# A nanobody against a Rhodopseudomonas palustris nucleotidyl transferase domain

This site asks a binder to handle two kinds of chemistry side by side. A hydrophobic surface of leucine, valine and phenylalanine adjoins a patch of acidic and basic side chains, and any polar group that the binder buries needs a partner to replace the water it loses. The target is a polymerase nucleotidyl transferase domain-containing protein from Rhodopseudomonas palustris, possibly a single domain of it, and the binder is a 119-residue nanobody (VHH). Nothing here is measured: the structures and the effects on binding are all computed predictions.

Target sequence: MLSDPPAVVKPSDALAAHHDRLDAILATFGMTRPRLFGSVARGEDAPGSDLDLLVDAAPGTSLYDFARAEQALERVLGCRVEIVTAGLLAPDVAARIEADLVPLR

Starting nanobody: EVQLVESGGGLVQPGGSLRLSCAASGRTFSNHAMGWFRQAPGQEREFVALITKSGRSTDYSDSAKGRFTISRDNAKNTVYLQMNSLKPEDTGVYFCAAQNYDNPGAAYWGQGTQVTVSS

Here is the predicted structure of the unmutated complex.
Amino acid sequence: MLSDPPAVVKPSDALAAHHDRLDAILATFGMTRPRLFGSVARGEDAPGSDLDLLVDAAPGTSLYDFARAEQALERVLGCRVEIVTAGLLAPDVAARIEADLVPLR
Amino acid sequence: EVQLVESGGGLVQPGGSLRLSCAASGRTFSNHAMGWFRQAPGQEREFVALITKSGRSTDYSDSAKGRFTISRDNAKNTVYLQMNSLKPEDTGVYFCAAQNYDNPGAAYWGQGTQVTVSS
Repeated sequence: MLSDPPAVVKPSDALAAHHDRLDAILATFGMTRPRLFGSVARGEDAPGSDLDLLVDAAPGTSLYDFARAEQALERVLGCRVEIVTAGLLAPDVAARIEADLVPLR
Repeated sequence: EVQLVESGGGLVQPGGSLRLSCAASGRTFSNHAMGWFRQAPGQEREFVALITKSGRSTDYSDSAKGRFTISRDNAKNTVYLQMNSLKPEDTGVYFCAAQNYDNPGAAYWGQGTQVTVSS
């Protein structure tokens, strides 16, 4: 009997349950200082929303590493994760997005 | 080698609309977050909009919220900026940017397209 409801997760709830594990997971991929942006950071997330993270990444971090980090976080959190790096963001862009950023701890 | 080419700029009256396009060449950008930035004469480049690689999440500057919409078509390797209710303050060169996985401290940048809002 498949009576379990679909795993439509509200990312803020998943984050509250599992935030202690995120830094360690990201560190295995050379990623640090995770910060929330998007709907979760604004308190506007709903079941099915993405968890959007801004990270610092070590030199030599590859597209493969980002895909693996997202997958590892998705397995823990049960929601989609998308990672953006600070390099896309010029200093004035980082300051604008940082008004929305919420440190994990 | 990565090249981003913006288009769709031009002269428009206040209250008008423009749709900017950014096409990638030499590489598929379905795995890249993308952004739009602008620079007015004598000003520093400023953030306008960001879209994640899937297109499901976006973010905007305060001046763009409610008037501009970023979108992407990964099949066409193209990112768009729909600009409505344009104001003279929106005048500037608009640049497309892409997440740089090879050097995460930087981004790939286009050459820019001019938008002029004047009566």

Numbering runs sequentially along each chain, with no antibody scheme. Target residues are labelled as such, and all others belong to the nanobody. Each variant is built on and compared with the working design, the best one so far.

At the start, CDR1 and CDR3 lie over target L63, F66, V84 and L88. CDR2 faces the charged patch around target D50, D52, E70 and E82, while the framework reaches target V93.

## CDR1 and CDR3 over the hydrophobic surface

N31S with A106L leaves computed binding about the same. In CDR1, serine rests against target L63 as asparagine does. In CDR3, leucine only grazes target G87 and L88, like the alanine it replaces, so its extra bulk apparently finds little to cover. Neither swap is kept.

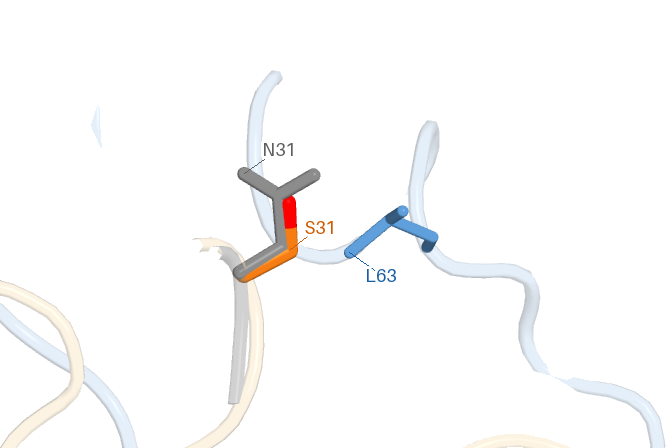
N31S beside target L63, with the old side chain in gray, the new one in orange and target residues in blue. Here and below, any dashes link polar atoms that lie close in one sampled model; the description keeps to bonds found in a majority of the models.

N31L, Q99E and Y101F together are predicted to strengthen binding. In CDR3, Q99 only brushes the target strand from I83 to T85, whereas E99 lies against target V84 and L88 and hydrogen-bonds to the backbone and side chain of target T85. F101 keeps the tyrosine's contacts with target L63 and F66 and adds target T85, and L31 gives target L63 a nonpolar partner. Each change makes chemical sense, but their shares cannot be separated. This becomes the working design.

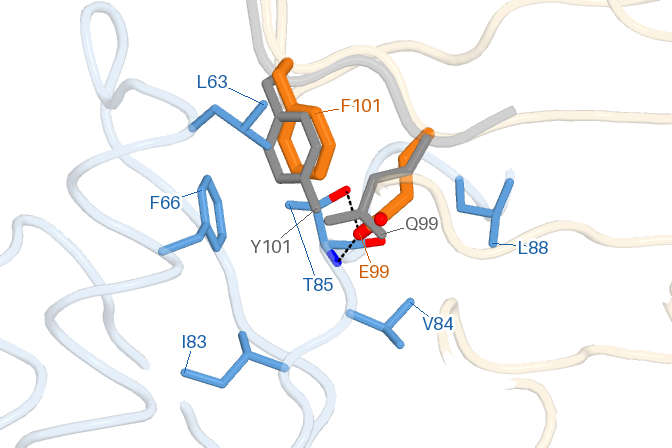
Q99E and Y101F among target L63, F66, V84, T85 and L88.

With E99L alone, computed binding goes down sharply. The model can no longer place the nanobody reliably. Leucine might seem suited to target V84 and L88, but it cannot accept hydrogen bonds from target T85, which suggests that this position needs a polar tip despite its oily surroundings. E99 stays.

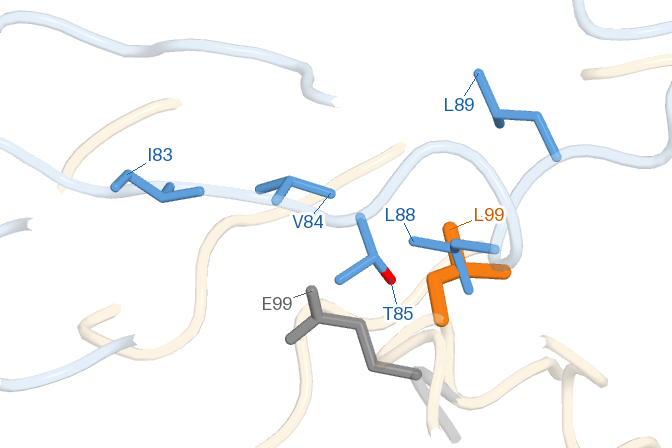
E99L laid onto the earlier design's pose, near target V84, T85 and L88.

## CDR2 and the neighbouring CDR3 contacts

T52R makes the nanobody far less likely to bind, by the model. T52 in CDR2 touches target F37 and hydrogen-bonds to target E82, and with arginine no dependable binding mode emerges. Although its charge complements target E82, arginine is probably too long for a spot where threonine already reaches its partner. T52 stays.

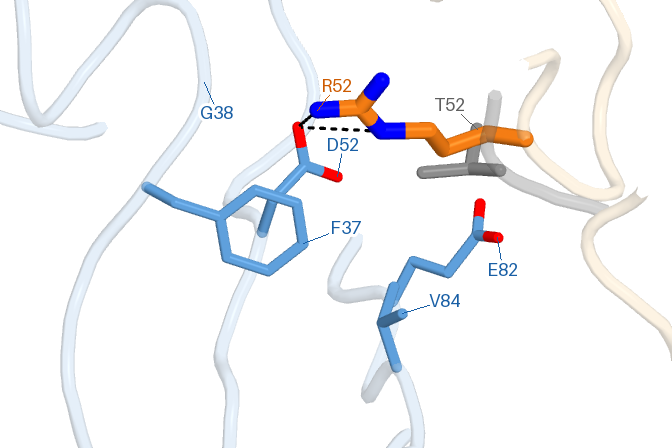
T52R near target F37, D52 and E82.

The pair T58P and G105N is predicted to impair binding severely, and is dropped. The backbone of T58 in CDR2 hydrogen-bonds to target R42, and G105 in CDR3 skims target G87. The variant has no well-defined placement. Proline restricts the backbone and removes its NH, while asparagine may not tolerate a glycine's conformation, so either could be responsible.

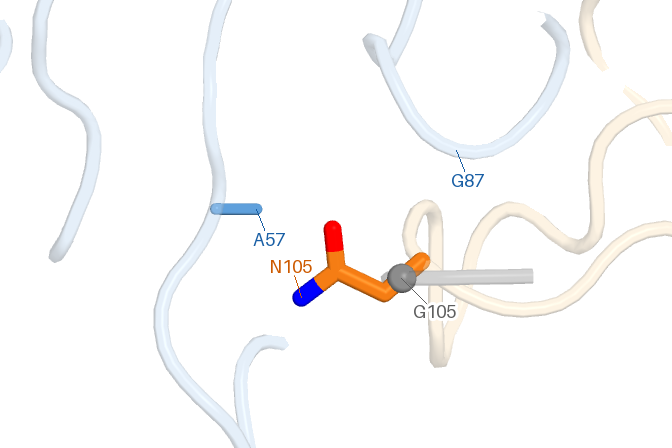
G105N laid onto the earlier design's pose, near target A57 and G87.

Combining T52N, D59W and E99Y gives a much poorer predicted binder. The swaps replace the residues that hydrogen-bond to target E82, the target G38 backbone and target T85, respectively, and the model finds no convincing complex. With polar contacts disturbed in both CDR2 and CDR3, the loss cannot be assigned to one swap. None is kept.

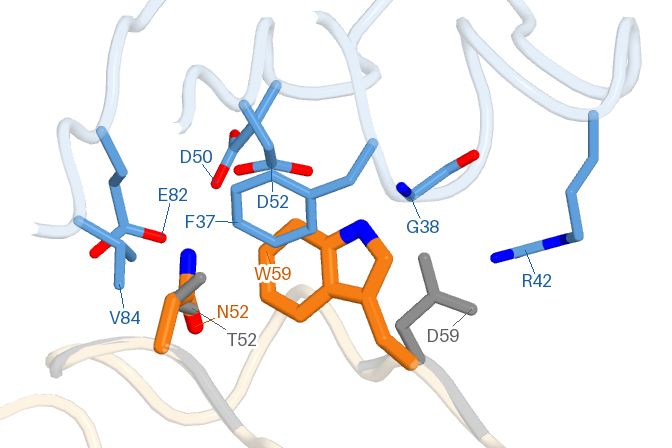
D59W and T52N laid onto the earlier design's pose, near target F37, G38 and E82.

## Around target V84, T85 and L88

Computed binding goes down steeply with A33S, L50I and E99R, which are set aside. In the working design, A33 in CDR1 touches target V84, L50 in CDR2 touches target F37 and L88, and E99 holds target T85. The variant's position on the target is uncertain. Arginine offers donors where glutamate offers acceptors, a plausible cause, though the added hydroxyl at 33 and the altered branching at 50 may also count.

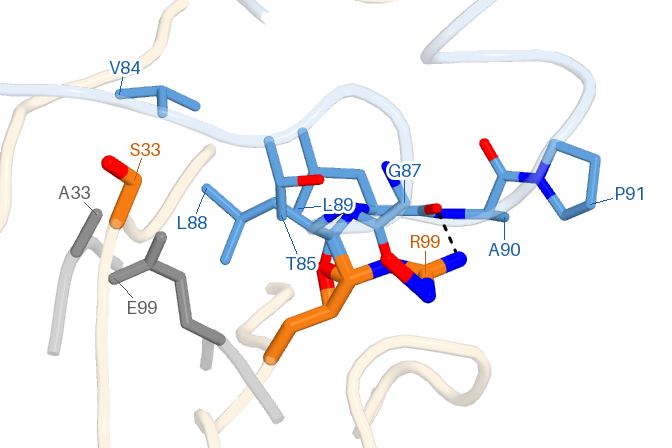
E99R and A33S near target V84, T85 and L88.

A98I together with F101I is predicted to weaken binding greatly. I98 in CDR3 remains as marginal to target L88 as alanine is. I101 still reaches target L63 and F66 but loses target T85, and E99 loses contact with target V84. A flat ring may fill this space better than a branched chain, although the swap at 98 could also shift the loop. Neither is carried forward.

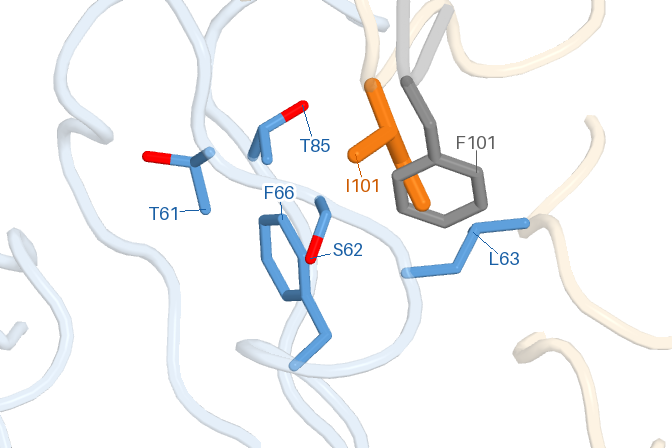
F101I near target L63, F66 and T85.

The variant with A97Y, E99Y and F101Y is much less likely to bind, by the model, and is discarded. A97 in CDR3 has only glancing contact with target L88, and once the tyrosines are in, no trustworthy arrangement is found. The starting design accommodates Y101, so suspicion falls more on bulk at 97 or on losing the bonds from E99 to target T85.

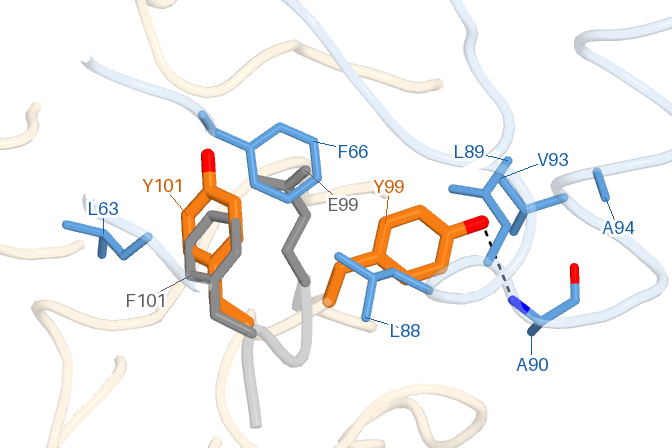
E99Y and F101Y with target L63, F66, L88, L89 and V93.

E99V plus A106Q is predicted to impair binding heavily. Valine touches target T85 and L88, but the hydrogen bonds and the contact with target V84 are gone. Q106 stays at the fringe of target G87 and L88, as alanine does. Given the result for E99L, position 99 is the likelier cause, and the working design stands.

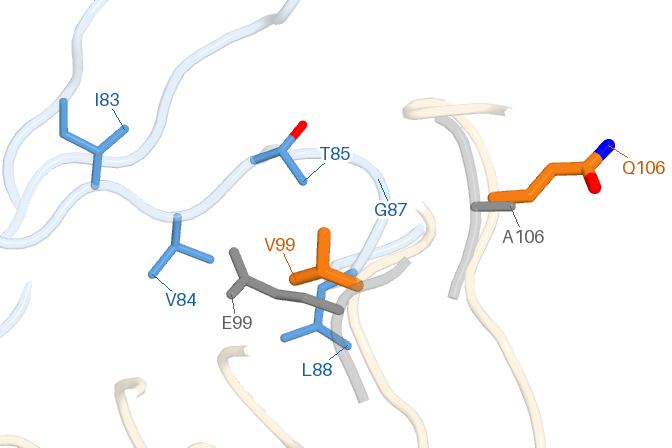
E99V and A106Q near target V84, T85, G87 and L88.

## CDR2 at target F37

L50V with D59W makes a poorer predicted binder. The shorter V50 keeps target L88 but no longer reaches target F37. W59 spreads over target F37, G38, A41 and D100, giving up the aspartate's hydrogen bond to the target G38 backbone. The broader contact seems not to repay what is lost, and both swaps are left behind.

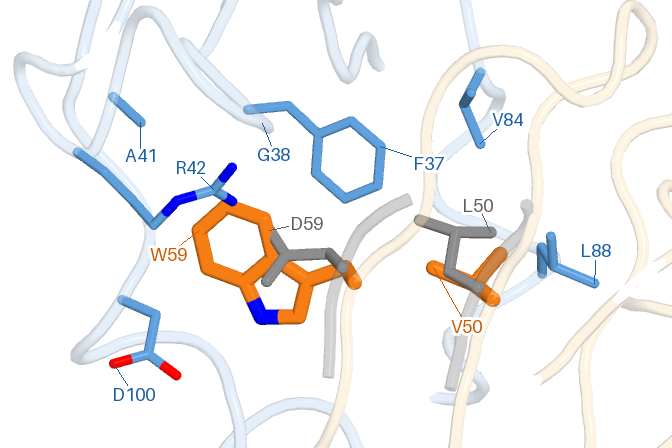
D59W and L50V near target F37, G38, A41, L88 and D100.

## The CDR3 tip and the flanking loops

With P104V, computed binding goes up. Proline touches target A57 and T85 and makes a backbone-to-backbone hydrogen bond with target G87. Valine keeps target A57, reaches target T61, and hydrogen-bonds through its backbone to target T85 instead. Replacing proline frees a backbone NH and loosens the loop, which may allow a better fit. Nearby, E99 trades its bond to the target T85 side chain for close contact, while retaining the bond to that residue's backbone. V104 joins the working design.

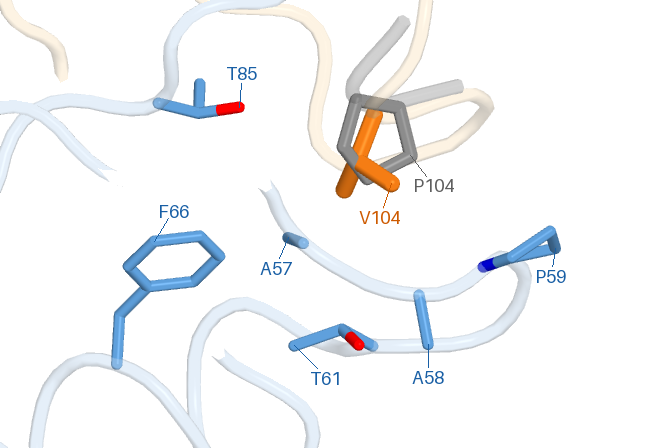
P104V near target A57, T61 and T85.

L31V, S57G and V104T in combination are predicted to weaken binding drastically, and none is adopted. The model settles on no clear complex. Valine shortens the side chain facing target L63, glycine removes the CDR2 hydroxyl that bonds to target D52, and threonine puts a polar group where V104 meets target A57 and T61. Any of these could contribute.

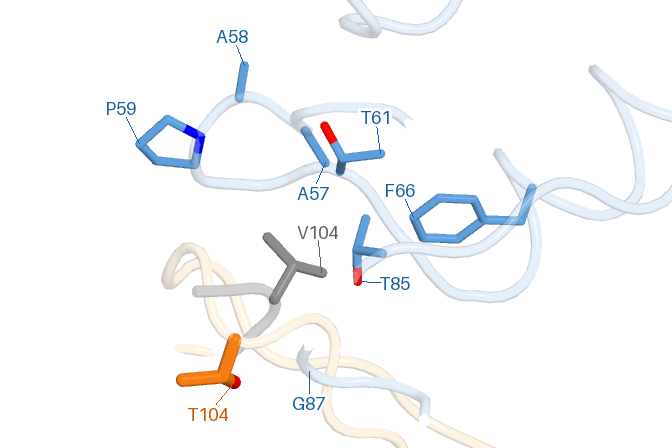
V104T near target A57, T61 and T85.

When L31F accompanies K53R, computed binding goes down. F31 touches target L63 just as leucine does. K53 in CDR2 forms salt bridges with target E70 and E82, while arginine keeps only the one to target E70. Elsewhere, V104 loses its bond to target T85 as E99 regains its own to that side chain, framework F47 shifts from target L89 to V93, and D59 nears the like-charged target D100. The cost may lie in this wider rearrangement. L31 and K53 stay.

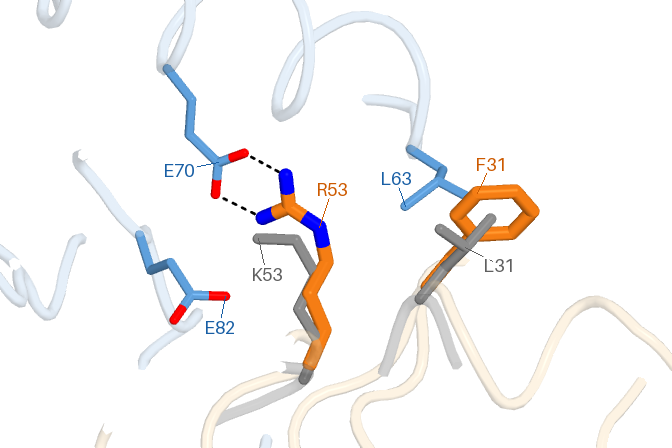
K53R and L31F with target L63, E70 and E82.

A much poorer predicted binder results from L50G, E99L and A106P. The nanobody docks differently: G50 leaves target F37 and just skirts target L63, L99 lies against target Y64, and P106 makes no consistent contact. Losing both the leucine at target F37 and the glutamate at target T85 probably removes what holds the original orientation. The variant is dropped.

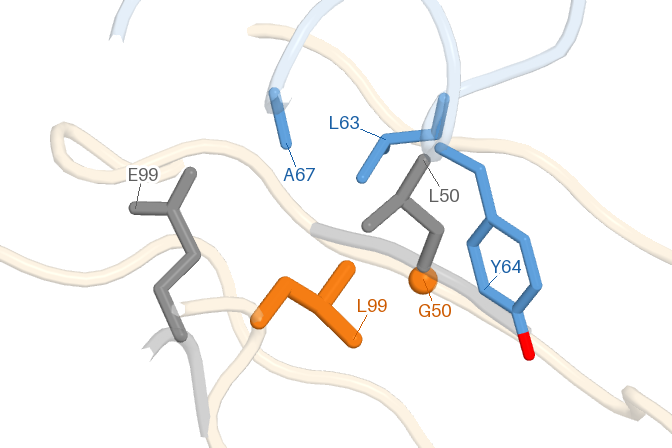
E99L and L50G near target L63, Y64 and A67, with the old binder laid onto the new pose.

## CDR1 and the base of CDR3

G35R, K53R and G105Q are together predicted to impair binding strongly. At CDR1 position 35 and at 105, glycines with little target contact give way to side chains that make bonds: R35 to the target T85 backbone, while also touching target L88, and Q105 to the target A57 backbone. But R53 lacks the bridge to target E82, E99 loses target V84, F101 loses target F66, and V104 moves from target A57 to F66. Despite added contacts from H32 and F47, the long side chains appear to unseat CDR3. They are not kept.

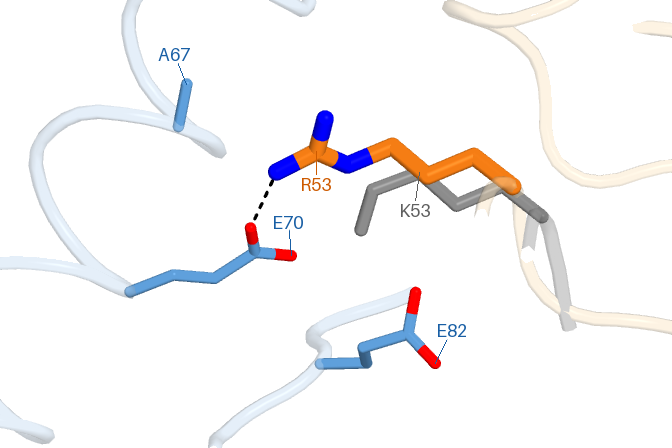
K53R near target A67, E70 and E82.

On its own, A33V leaves the nanobody far less likely to bind, by the model. Alanine sits against target V84, and with valine no credible docking remains. Both residues are nonpolar, so size is the likely problem: there seems to be little room beyond a methyl group. A33 stays.

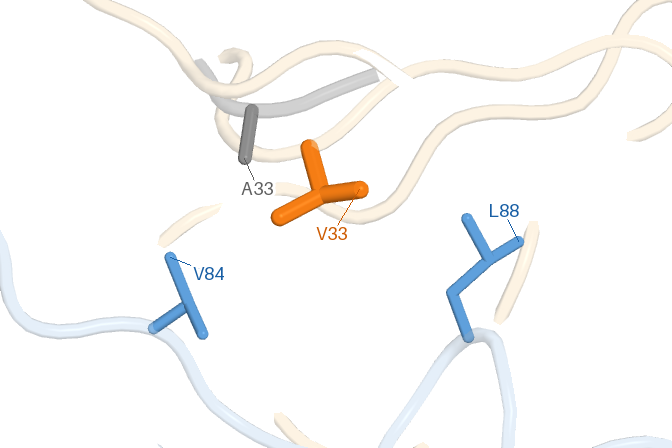
A33V beside target V84 and L88.

Pairing A33V with S57H also sends computed binding far down. Histidine replaces the serine that hydrogen-bonds to target D52, and the placement is again unresolved. A33V alone is enough for such a loss, so this shows only that histidine does not rescue it. The working design is unchanged.

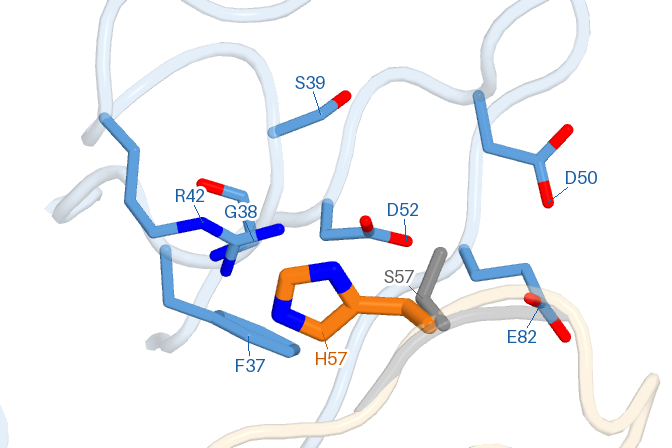
S57H laid onto the earlier design's pose, near target R42, D50, D52 and E82.

G35A with A98R is predicted to improve binding. The new methyl at 35 rests on target L88, which glycine hardly reaches. R98, like alanine, only brushes target L88, so its contacts explain little. H32 also gains contact with target L63, and F101 with target S62. Filling a small gap at 35 is a plausible reason, but neither swap is tested alone. Both are kept.

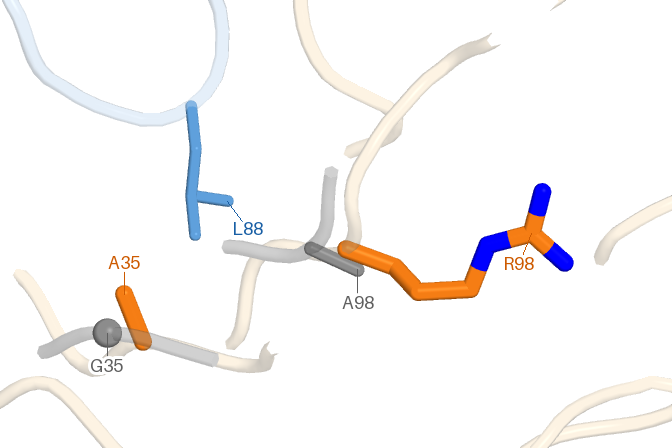
G35A and A98R beside target L88.

## The resulting interface

That variant is the best overall. It carries N31L, G35A, A98R, Q99E, Y101F and P104V, and is a far better predicted binder than the start, with a confidently modelled interface.

Final nanobody: EVQLVESGGGLVQPGGSLRLSCAASGRTFSLHAMAWFRQAPGQEREFVALITKSGRSTDYSDSAKGRFTISRDNAKNTVYLQMNSLKPEDTGVYFCARENFDNVGAAYWGQGTQVTVSS

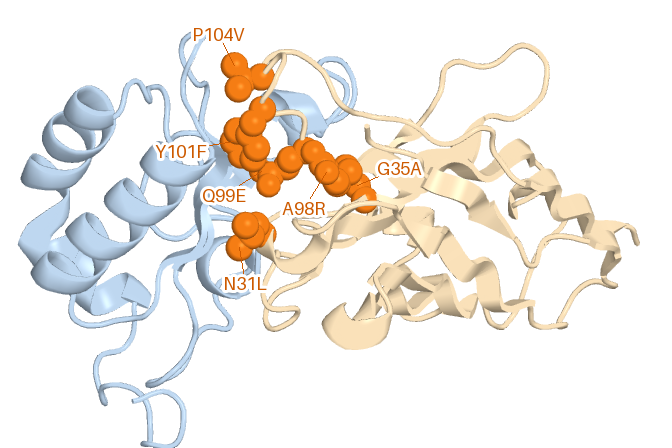
The whole final complex, with the target in pale blue, the binder in pale orange and the side chains that differ from the start as orange spheres.

## What this target wants from a binder

The predictions favor closely fitted nonpolar side chains around a polar anchor. That anchor is E99, which lies along target V84 and L88 and bonds to the target T85 backbone. Every variant that replaces it with leucine, valine, tyrosine or arginine is a much poorer predicted binder, though only leucine is tested alone.

Around it, the model favors alanine at 33 against target V84, and valine over proline at 104 beside target A57 and T85. With less certainty, since they come from combined swaps, it favors leucine at 31 and phenylalanine at 101 over target L63, alanine at 35 on target L88, and leucine at 50 on target F37. Framework F37 and F47 cover target L89, with F47 also reaching target V93.

In CDR2, the predictions favor keeping the compact hydrogen-bonding residues: T52 and S54 at target E82, S57 at target D52, and D59 at the target G38 backbone. K53 and R56 supply positive charge for target E70 and D50. The clearest things to avoid are extra bulk at 33, a long side chain at 52 even when its charge matches, and trading the hydrogen bonding at 99 for hydrophobic contact.